Researcher: The target is a macro domain-containing protein from Tepidiphilus. The site consists largely of loops, several rich in glycine, bordered by helical residues.

The target sequence is: MSQDDGITFHPDGSIPQHGEVFAFGANLAGRHGGGAAAEAVRRFGAQMGVGWGYMGTPPRHSFAIPTLDENFEVLPLEEIKRYVERFIQFVAEHPQLRFFITRVGCGIAGYRDEQIAPLFRPLIAIGRCSFAEQWRPYLLEG

The starting binder is an antibody Fv: VH: QVQLVQSGAEVKKPGASVKVSCKAFGYTFTDYAIHWVRQAPGQGLEWVGWIRNKKGDTNYAQKFQGRVTMTRDTSISTAYMELSRLRSDDTAVYYCARFDLEYRYLDIWGQGTMVTVSS VL: DIQMTQSPSSVSASVGDRVTIACRASESIYSQLNWYQQRPGKAPQLLIYAADTLQSGVPSRFSGSGSGTDFTLTINSLQPEDFATYYCQQYEDGRLTFGGGTKLEIK

Folding the sequences together gives this model.
């Protein structure tokens, strides 16, 4: 009997307040010098040099999802989709974790919300995720 | 050492175009972006746009969309900004600045190029 | 687009004074806020990045603080060379935005 199964939305640029996994967009070299990636290093256990995967320990933990290659060139949307699919699998396999998902790929990588947000739709059925408010219309497609 | 050197001052008539160059020294040009920032006399800093030096892709401030073109020549480590259909309110100093893609700051600035638009 | 509001627009102060300059973002930008100093007739120079990290060579009398939407630049014990205009800057969604500037003048 948990009220933590559903989907919630948060203001863009906010940070998790309840020990959620901070999911952020990264480059493959793990050069986390700015934006959400730098915040992940400061607060959520992310490691310089690591561009993919779960890092840290509760309540200070994060997940890097690549959107740029090691040279800060934008990854093709299909490649990002494959990383997002692996992230979704991680969410499904860790029912004890809750996730706070930033606008992955919409910062320095430059994708629009309508291009990226739909890749995360399978999480609607899984739950335990918070998304940026701007993603609401693209996640709730009929 | 590490520096950006811009082309000299320009005086133009309304309706003309100007092309300002920005040559990089002392670092790997293709590892960075170049941003263009202008400053009208007595005014603040106004972002014009950027170019990523390796890929050559650009993004322009909405105000300049359709009038500005940014290019670069990686073989001579040089970025360019061309502004067309000049107006008197385009009179400003135009700076190029090196943008660090990781830290997202402008750490090396050119000396500025004064562009004067007058009839 | 994120709006950057900088205050005050000007400050008169004396050598030795402490000055605080504020910058507010219309949306959270985490700690991704940079400060620049521009002396008359010169190009801007990076002073502080990531809200609170001093660029190499910047005197320790300068400090920055803040995160989210509210940021400050503090100059302790003003020196004659500190009389300049100061700008904050952010970068998000492929767009770079400066604050309106704060002119620091000798009293």
């Amino acid at each position: 009997m948990s009220q933590d199964d559903g989907i919630t939305f948060h203001p863009d640029g906010s940070i998790p307040q309840h020990g959620e996994v901070f999911a952020f967009g990264a480059n493959l070299a793990g050069r986390h010098g700015g934006g959400a990636a730098a915040e992940a290093v400061r607060r959520f256990g992310a490691q310089m040099g690591v561009g993919w995967g779960y890092m840290g320990t509760p309540p200070r933990h994060s997940f890097a999802i690549p959107t740029l290659d090691e040279n800060f060139e934008v990854l093709p949307l299909e490649e990002i989709k494959r990383y997002v699919e692996r992230f979704i699998q991680f969410v499904a396999e860790h029912p004890q974790l809750r996730f706070f998902i930033t606008r992955v790929g919409c910062g320095i990588a430059g994708y629009r919300d309508e291009q990226i947000a739909p890749l995360f739709r399978p999480l609607i059925a899984i739950g335990r995720c918070s998304f940026a408010e701007q993603w609401r219309p693209y996640l709730l497609e009929g | 050492q590490v520096q950006l050197v811009q082309s000299g001052a320009e005086v133009k008539k309304p309706g003309a175009s100007v092309k300002v160059s920005c040559k990089a020294f002392g670092y790997t040009f293709t590892d960075y972006a170049i941003h263009w920032v202008r400053q009208a006399p007595g005014q603040g800093l106004e972002w014009v746009g950027w170019i990523r030096n390796k890929k050559g892709d650009t993004n322009y401030a909405q105000k300049f969309q359709g009038r500005v073109t940014m290019t670069r020549d990686t073989s001579i480590s040089t970025a360019y900004m061309e502004l067309s259909r000049l107006r008197s309110d385009d009179t400003a100093v135009y700076y190029c600045a090196r943008f660090d893609l990781e830290y997202r700051y402008l750490d090396i600035w050119g000396q500025g190029t004064m562009v004067t638009v007058s009839s | 687009d994120i709006q950057m509001t900088q205050s005050p627009s000007s400050v008169s102060a004396s050598v030795g004074d402490r000055v605080t300059i504020a910058c507010r973002a219309s949306e959270s930008i985490y700690s991704q806020l940079n400060w620049y100093q521009q002396r008359p007739g010169k190009a801007p120079q990076l002073l502080i990045y990531a809200a609170d990290t001093l660029q190499s060579g910047v005197p320790s009398r300068f400090s920055g603080s803040g995160s989210g939407t509210d940021f400050t630049l503090t100059i302790n014990s003003l020196q004659p060379e500190d009389f300049a205009t100061y700008y904050c800057q952010q970068y998000e969604d492929g767009r770079l935005t400066f604050g309106g500037g704060t002119k620091l003048e000798i009293k």

Modeller: Structures and outcomes here are computed rather than measured, with each effect judged by comparing how well predicted interfaces rate. H: marks the binder's heavy chain, L: its light chain, and target residues have no prefix. Numbering runs sequentially along each chain. Every round starts from the best design so far, called the reference, and is compared with it.

Researcher: The first round makes Y to V at position L:30, D to R at L:93 and G to P at L:94. What do those residues touch?

Modeller: L:Y30, in CDR-L1, nestles among G13, I15, F22, G35, A36 and E39. In CDR-L3, L:D93 forms a salt bridge with R103 and L:G94 grazes G107. The calculation strongly disfavors the combination and cannot place the binder reliably. Losing the aromatic ring or putting a positive charge near R103 could be responsible, but the effects cannot be separated.

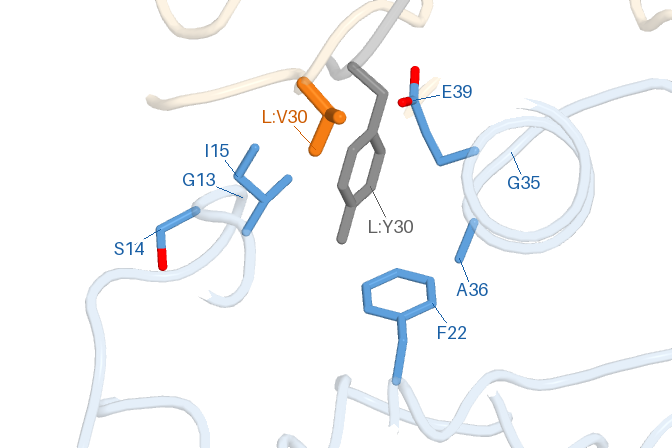
Y to V at position L:30 near G13, F22 and E39, with the old side chain gray, the new one orange and target residues blue. In every panel, a dashed line is a polar contact in that particular model; the description keeps to bonds found in a majority of the models.

Researcher: What about Y to S at position H:103?

Modeller: This CDR-H3 tyrosine lies against G33. Serine is heavily disfavored, and no dependable pose emerges. Glycine leaves its backbone exposed, so a broad ring probably covers it in a way serine cannot. The starting design remains the reference.

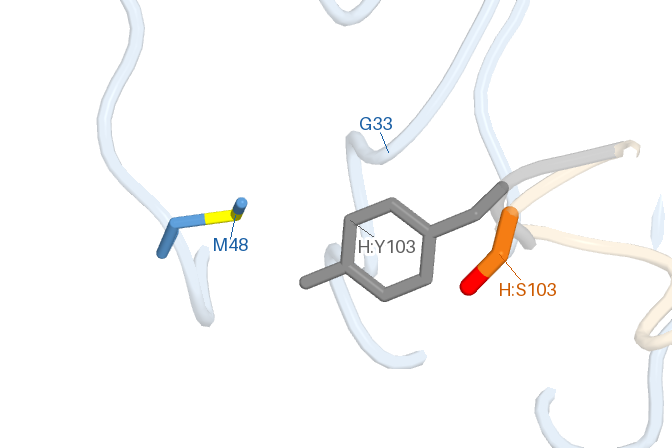
Y to S at position H:103, overlaid on the earlier pose beside G33 and M48.

Researcher: And K to R at position H:54?

Modeller: The lysine, in CDR-H2, only brushes N71 and E73. The calculation favors arginine, which enters the reference. It forms a salt bridge with E73, probably because its longer, broader charged end reaches the carboxylate more easily.

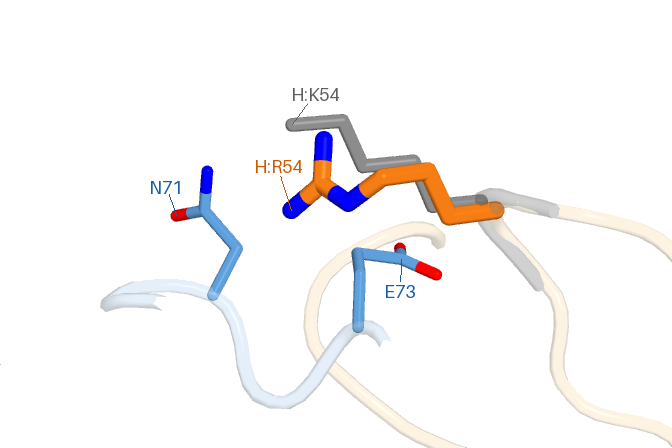
K to R at position H:54, with N71 and E73.

Researcher: How does Y to F at position L:91 fare?

Modeller: This CDR-L3 tyrosine makes marginal contact with I108. Phenylalanine is favored and carried forward. Its ring settles against I108, while H:R52 gains a hydrogen bond to that residue's backbone. Removing the hydroxyl likely makes a better match for the nonpolar isoleucine.

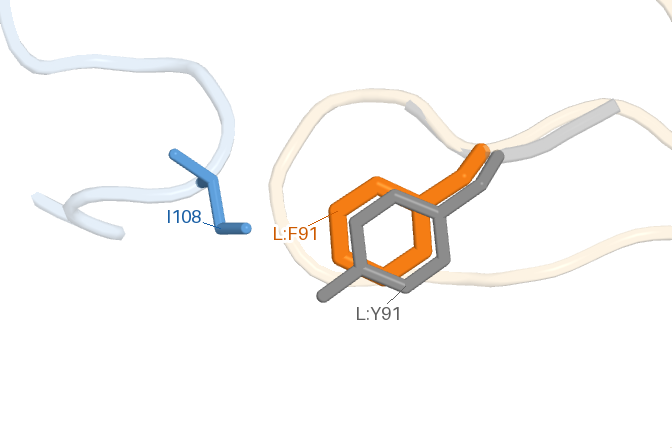
Y to F at position L:91, beside I108.

Researcher: What happens with R to E at position H:104?

Modeller: The arginine, in CDR-H3, rests against G34 and I108. Reversing its charge leaves the calculation indifferent, so the reference stands. Glutamate keeps the G34 contact but loses I108. Elsewhere, L:Q32 gains packing with G35 and H:E102 loses its hydrogen bond to G33. A positive charge seems unnecessary here.

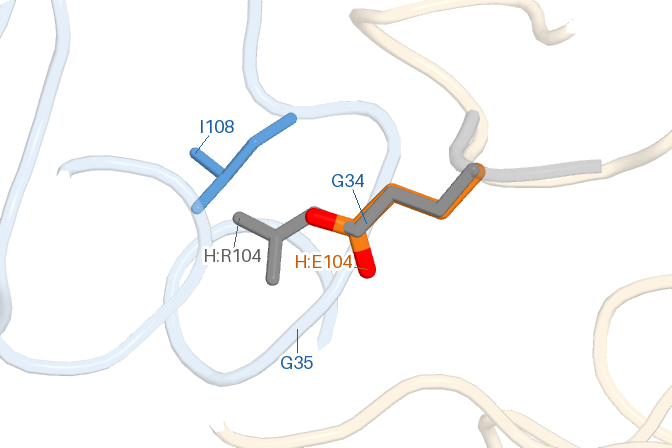
R to E at position H:104, with G34, G35 and I108.

Researcher: And F to M at position H:99?

Modeller: This CDR-H3 phenylalanine just skims I108. Methionine comes out about even and is not kept. It too hardly reaches I108, which gains contact with H:W50 and loses it with H:L101. Those shifts may offset each other.

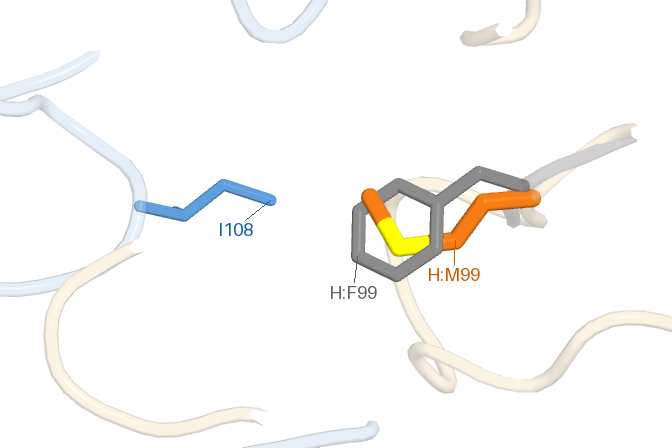
F to M at position H:99, near I108.

Researcher: What does Q to Y at position L:32 do?

Modeller: The glutamine, in CDR-L1, touches G34 and hydrogen-bonds to the G35 backbone. Tyrosine is strongly disfavored and dropped. It contacts G34, G35 and A38 and hydrogen-bonds to R42, while H:F99 replaces H:L101 against I108. The lost backbone bond may matter, but the contacts do not readily explain so large a decline.

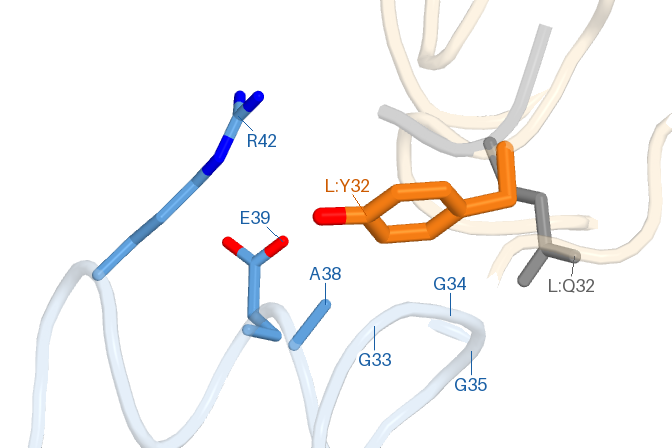
Q to Y at position L:32, among G34, G35, A38 and R42.

Researcher: How about R to H at position H:54?

Modeller: The arginine lies against N71 and E73, forming a salt bridge with the latter. The calculation disfavors histidine, so arginine stays. Histidine still touches E73 and hydrogen-bonds to it, but the salt bridge is gone. Taken with lysine, this suggests that both charge and reach count.

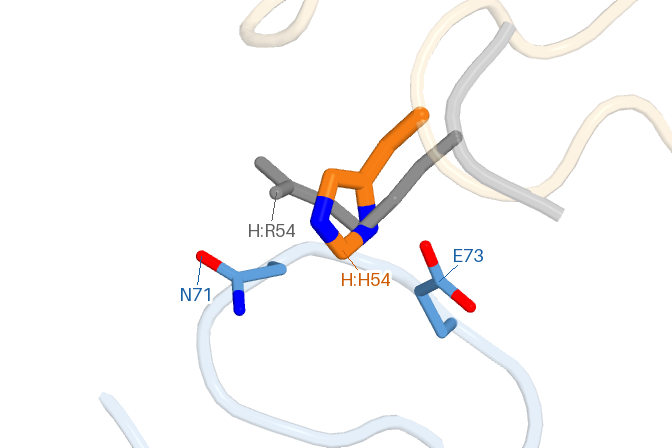
R to H at position H:54, with N71 and E73.

Researcher: Suppose we combine Y to N at position L:30, Q to M at L:32 and F to I at L:91.

Modeller: L:Y30 fills the patch around F22, L:Q32 bonds to the G35 backbone, and L:F91 meets I108. This set is disfavored by a wide margin and discarded, with no trustworthy pose to inspect. Removing both rings and the glutamine amide plausibly costs packing and hydrogen bonding, though no single mutation can be blamed.

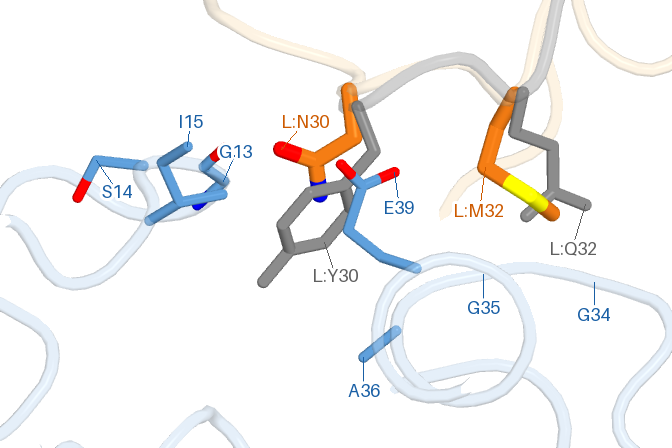
Y to N at position L:30 and Q to M at L:32, overlaid on the earlier pose near G13, G35 and E39.

Researcher: What about R to D at position H:52, R to K at H:54 and L to W at H:101?

Modeller: H:R52, in CDR-H2, hydrogen-bonds to the backbones of F72 and I108, and H:R54 pairs with E73. H:L101, in CDR-H3, sits against F72 and I108. The calculation strongly disfavors the variant, leaving the reference unchanged. Its placement is uncertain, so repulsion between aspartate and E73, or crowding by tryptophan, are only possibilities.

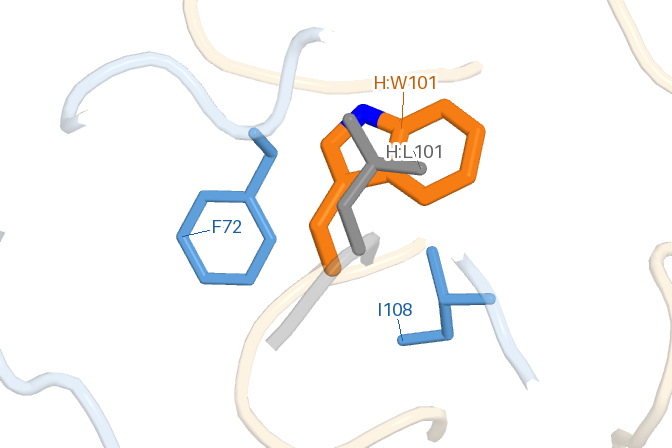
L to W at position H:101, with F72 and I108.

Researcher: And Y to W at position L:30?

Modeller: Tyrosine still occupies its patch between G13, F22 and E39. Tryptophan is neither favored nor disfavored, so tyrosine stays. The larger ring retains most contacts, trades I15 for T102, and hydrogen-bonds to the G13 and S14 backbones. The L:S31 backbone also bonds to E39, and L:Q32 gains packing with G35. Either aromatic seems to fill the space, with no net benefit from the extra bonds.

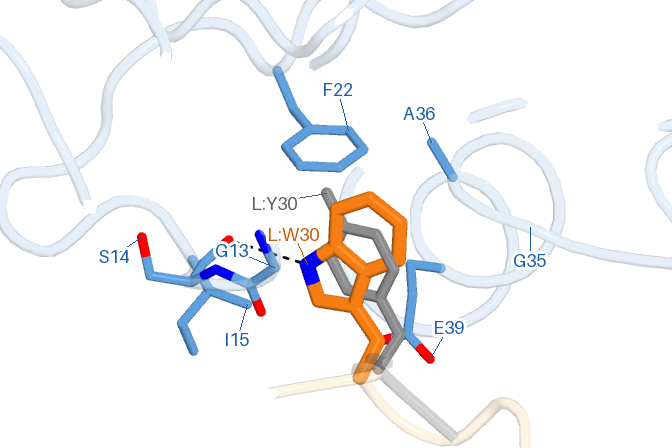
Y to W at position L:30, among G13, S14, F22 and E39.

Researcher: What comes of G to N at position L:94?

Modeller: The glycine has only a glancing contact with G107. Asparagine is favored by the calculation and joins the reference. It leans against I108 and hydrogen-bonds to its backbone, suggesting that a small polar side chain suits this loop's exposed peptide groups.

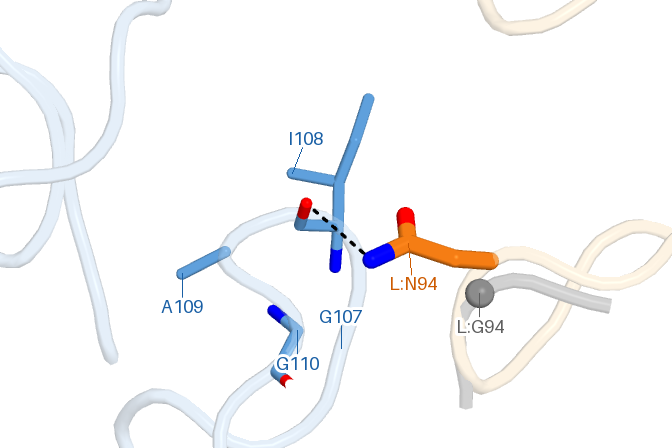
G to N at position L:94, beside the loop from G107 to G110.

Researcher: How does Y to F at position H:103 compare?

Modeller: The tyrosine covers G33. The result is essentially level, and the mutation is not adopted. Phenylalanine covers G33 too. Given the serine result, the ring appears important and the hydroxyl dispensable.

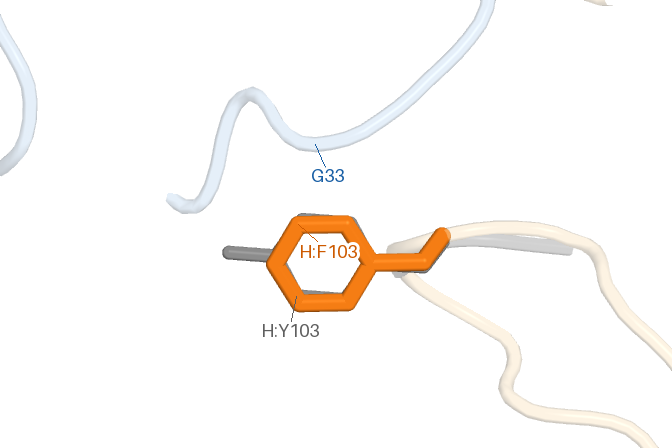
Y to F at position H:103, next to G33.

Researcher: What about E to D at position H:102, F to A at L:91 and D to L at L:93?

Modeller: H:E102, in CDR-H3, touches R31, G33 and F72, forms a salt bridge with R31, and hydrogen-bonds along the backbone from H32 to G34. L:F91 contacts I108, and L:D93 pairs with R103. Together the mutations are heavily disfavored, and none is kept.

Aspartate preserves the R31 bridge but loses the bond to the target's H32. Alanine has no stable contact, and leucine merely grazes C106 and G107. H:R54 also parts from E73, and L:Y30 from F22. The decline probably reflects these scattered losses, in unknown shares.

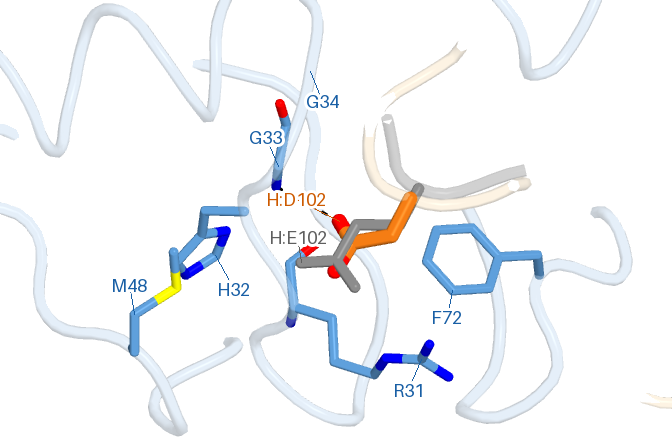
E to D at position H:102, with the target's R31, H32, G33, G34 and F72.

Researcher: And A to G at position H:33, Y to F at H:103 and R to E at H:104?

Modeller: H:A33, in CDR-H1, has no consistent target contact. H:Y103 covers G33, and H:R104 meets G34 and I108. The calculation favors this combination, which becomes the reference.

H:G33 remains out of contact, H:F103 covers G33, and H:E104 touches G34. H:W50 and H:F99 now meet I108, and H:R52 reaches E73. However, H:E102 loses its G33 hydrogen bond and L:N94 loses its hold on I108. Glycine might let neighboring side chains resettle, but it is never tested alone, so the gain belongs to the set.

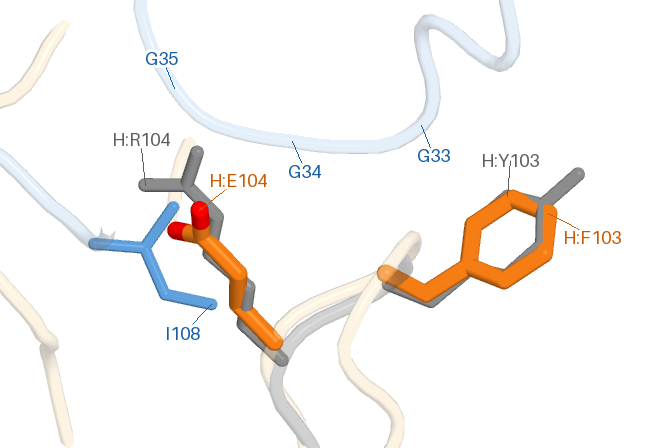
R to E at position H:104 and Y to F at H:103, with G33, G34, G35 and I108.

Researcher: What does N to V at position L:94 do?

Modeller: The asparagine now touches G110 and shares a backbone-to-backbone hydrogen bond with G107. Valine is disfavored and set aside. It rests against I108 instead. H:E102 regains its G33 bond, H:R52 leaves E73, and L:E92 replaces L:D93 near the similarly charged D12. A branched, nonpolar residue may fit the target loop's backbone less well.

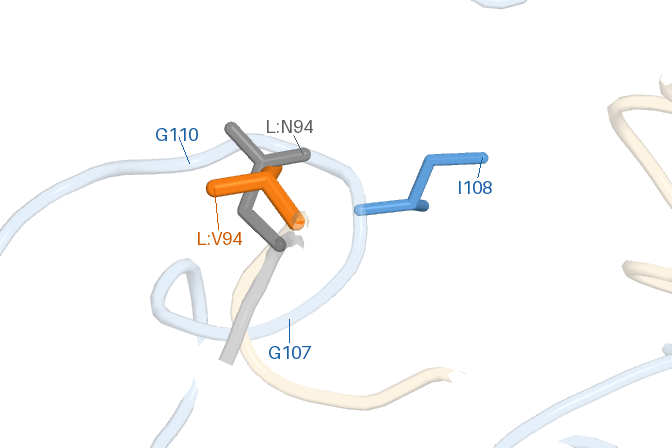
N to V at position L:94, near G107, I108 and G110.

Researcher: How about R to G at position H:52, F to L at L:91 and N to G at L:94?

Modeller: H:R52 bonds to the F72 and I108 backbones and touches E73. L:F91 meets I108, while L:N94 engages G107 and G110. The calculation strongly disfavors this set, so the reference holds.

H:G52 makes no lasting contact, L:L91 and L:G94 only skim the target, and H:W50 leaves I108. New hydrogen bonds from H:N53 to N71, and from the H:R54 and H:K55 backbones to E73, do not compensate. A looser modelled grip around I108 is a plausible shared cause.

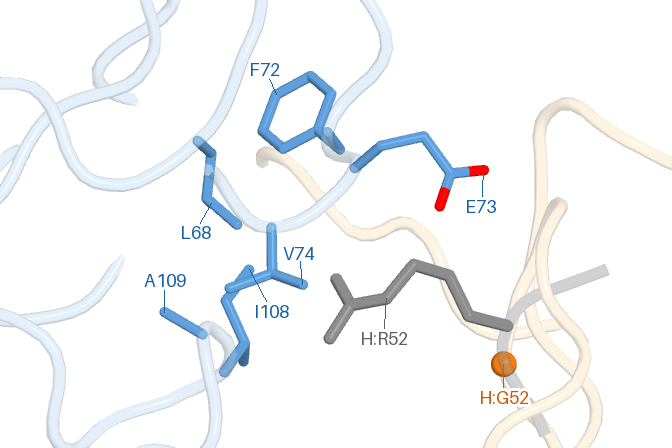
R to G at position H:52, with F72, E73 and I108.

Researcher: Which design comes out best overall?

Modeller: The reference from round fifteen, which the calculation strongly favors over the start. It carries A to G at position H:33, K to R at H:54, Y to F at H:103, R to E at H:104, Y to F at L:91 and G to N at L:94.

Its sequence is: VH: QVQLVQSGAEVKKPGASVKVSCKAFGYTFTDYGIHWVRQAPGQGLEWVGWIRNRKGDTNYAQKFQGRVTMTRDTSISTAYMELSRLRSDDTAVYYCARFDLEFEYLDIWGQGTMVTVSS VL: DIQMTQSPSSVSASVGDRVTIACRASESIYSQLNWYQQRPGKAPQLLIYAADTLQSGVPSRFSGSGSGTDFTLTINSLQPEDFATYYCQQFEDNRLTFGGGTKLEIK

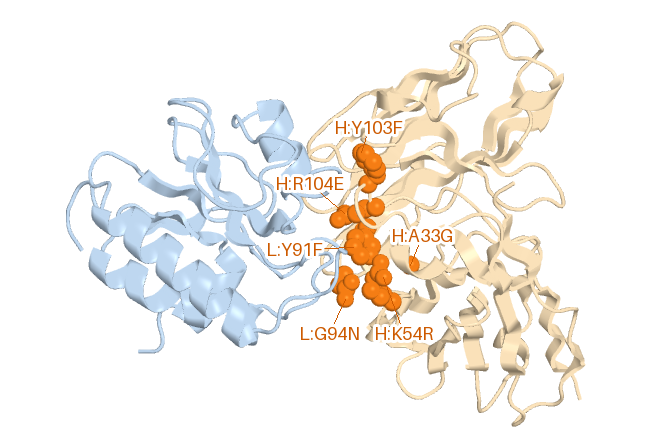
The whole final complex, with the target pale blue, the binder pale orange and side chains that differ from the start as orange spheres.

Researcher: So what does this target want from a binder?

Modeller: The predictions favor aromatic rings over its glycine-rich surface: tyrosine or tryptophan at L:30, and tyrosine or phenylalanine at H:103. Around I108 they favor a nonpolar cluster, with phenylalanine at L:91 alongside H:W50, H:F99 and H:L101.

Exposed target backbone is met by polar residues, including H:R52, H:E102 and L:N94. The predicted salt bridges join H:R54 to E73, H:E102 to R31 and L:D93 to R103, although only the first is probed by single mutations. H:104 tolerates either charge.

The predictions argue against serine at H:103, tyrosine in place of glutamine at L:32, lysine or histidine at H:54, valine at L:94, and combinations that strip away rings and polar anchors together. Extra contacts alone do not ensure better predicted binding.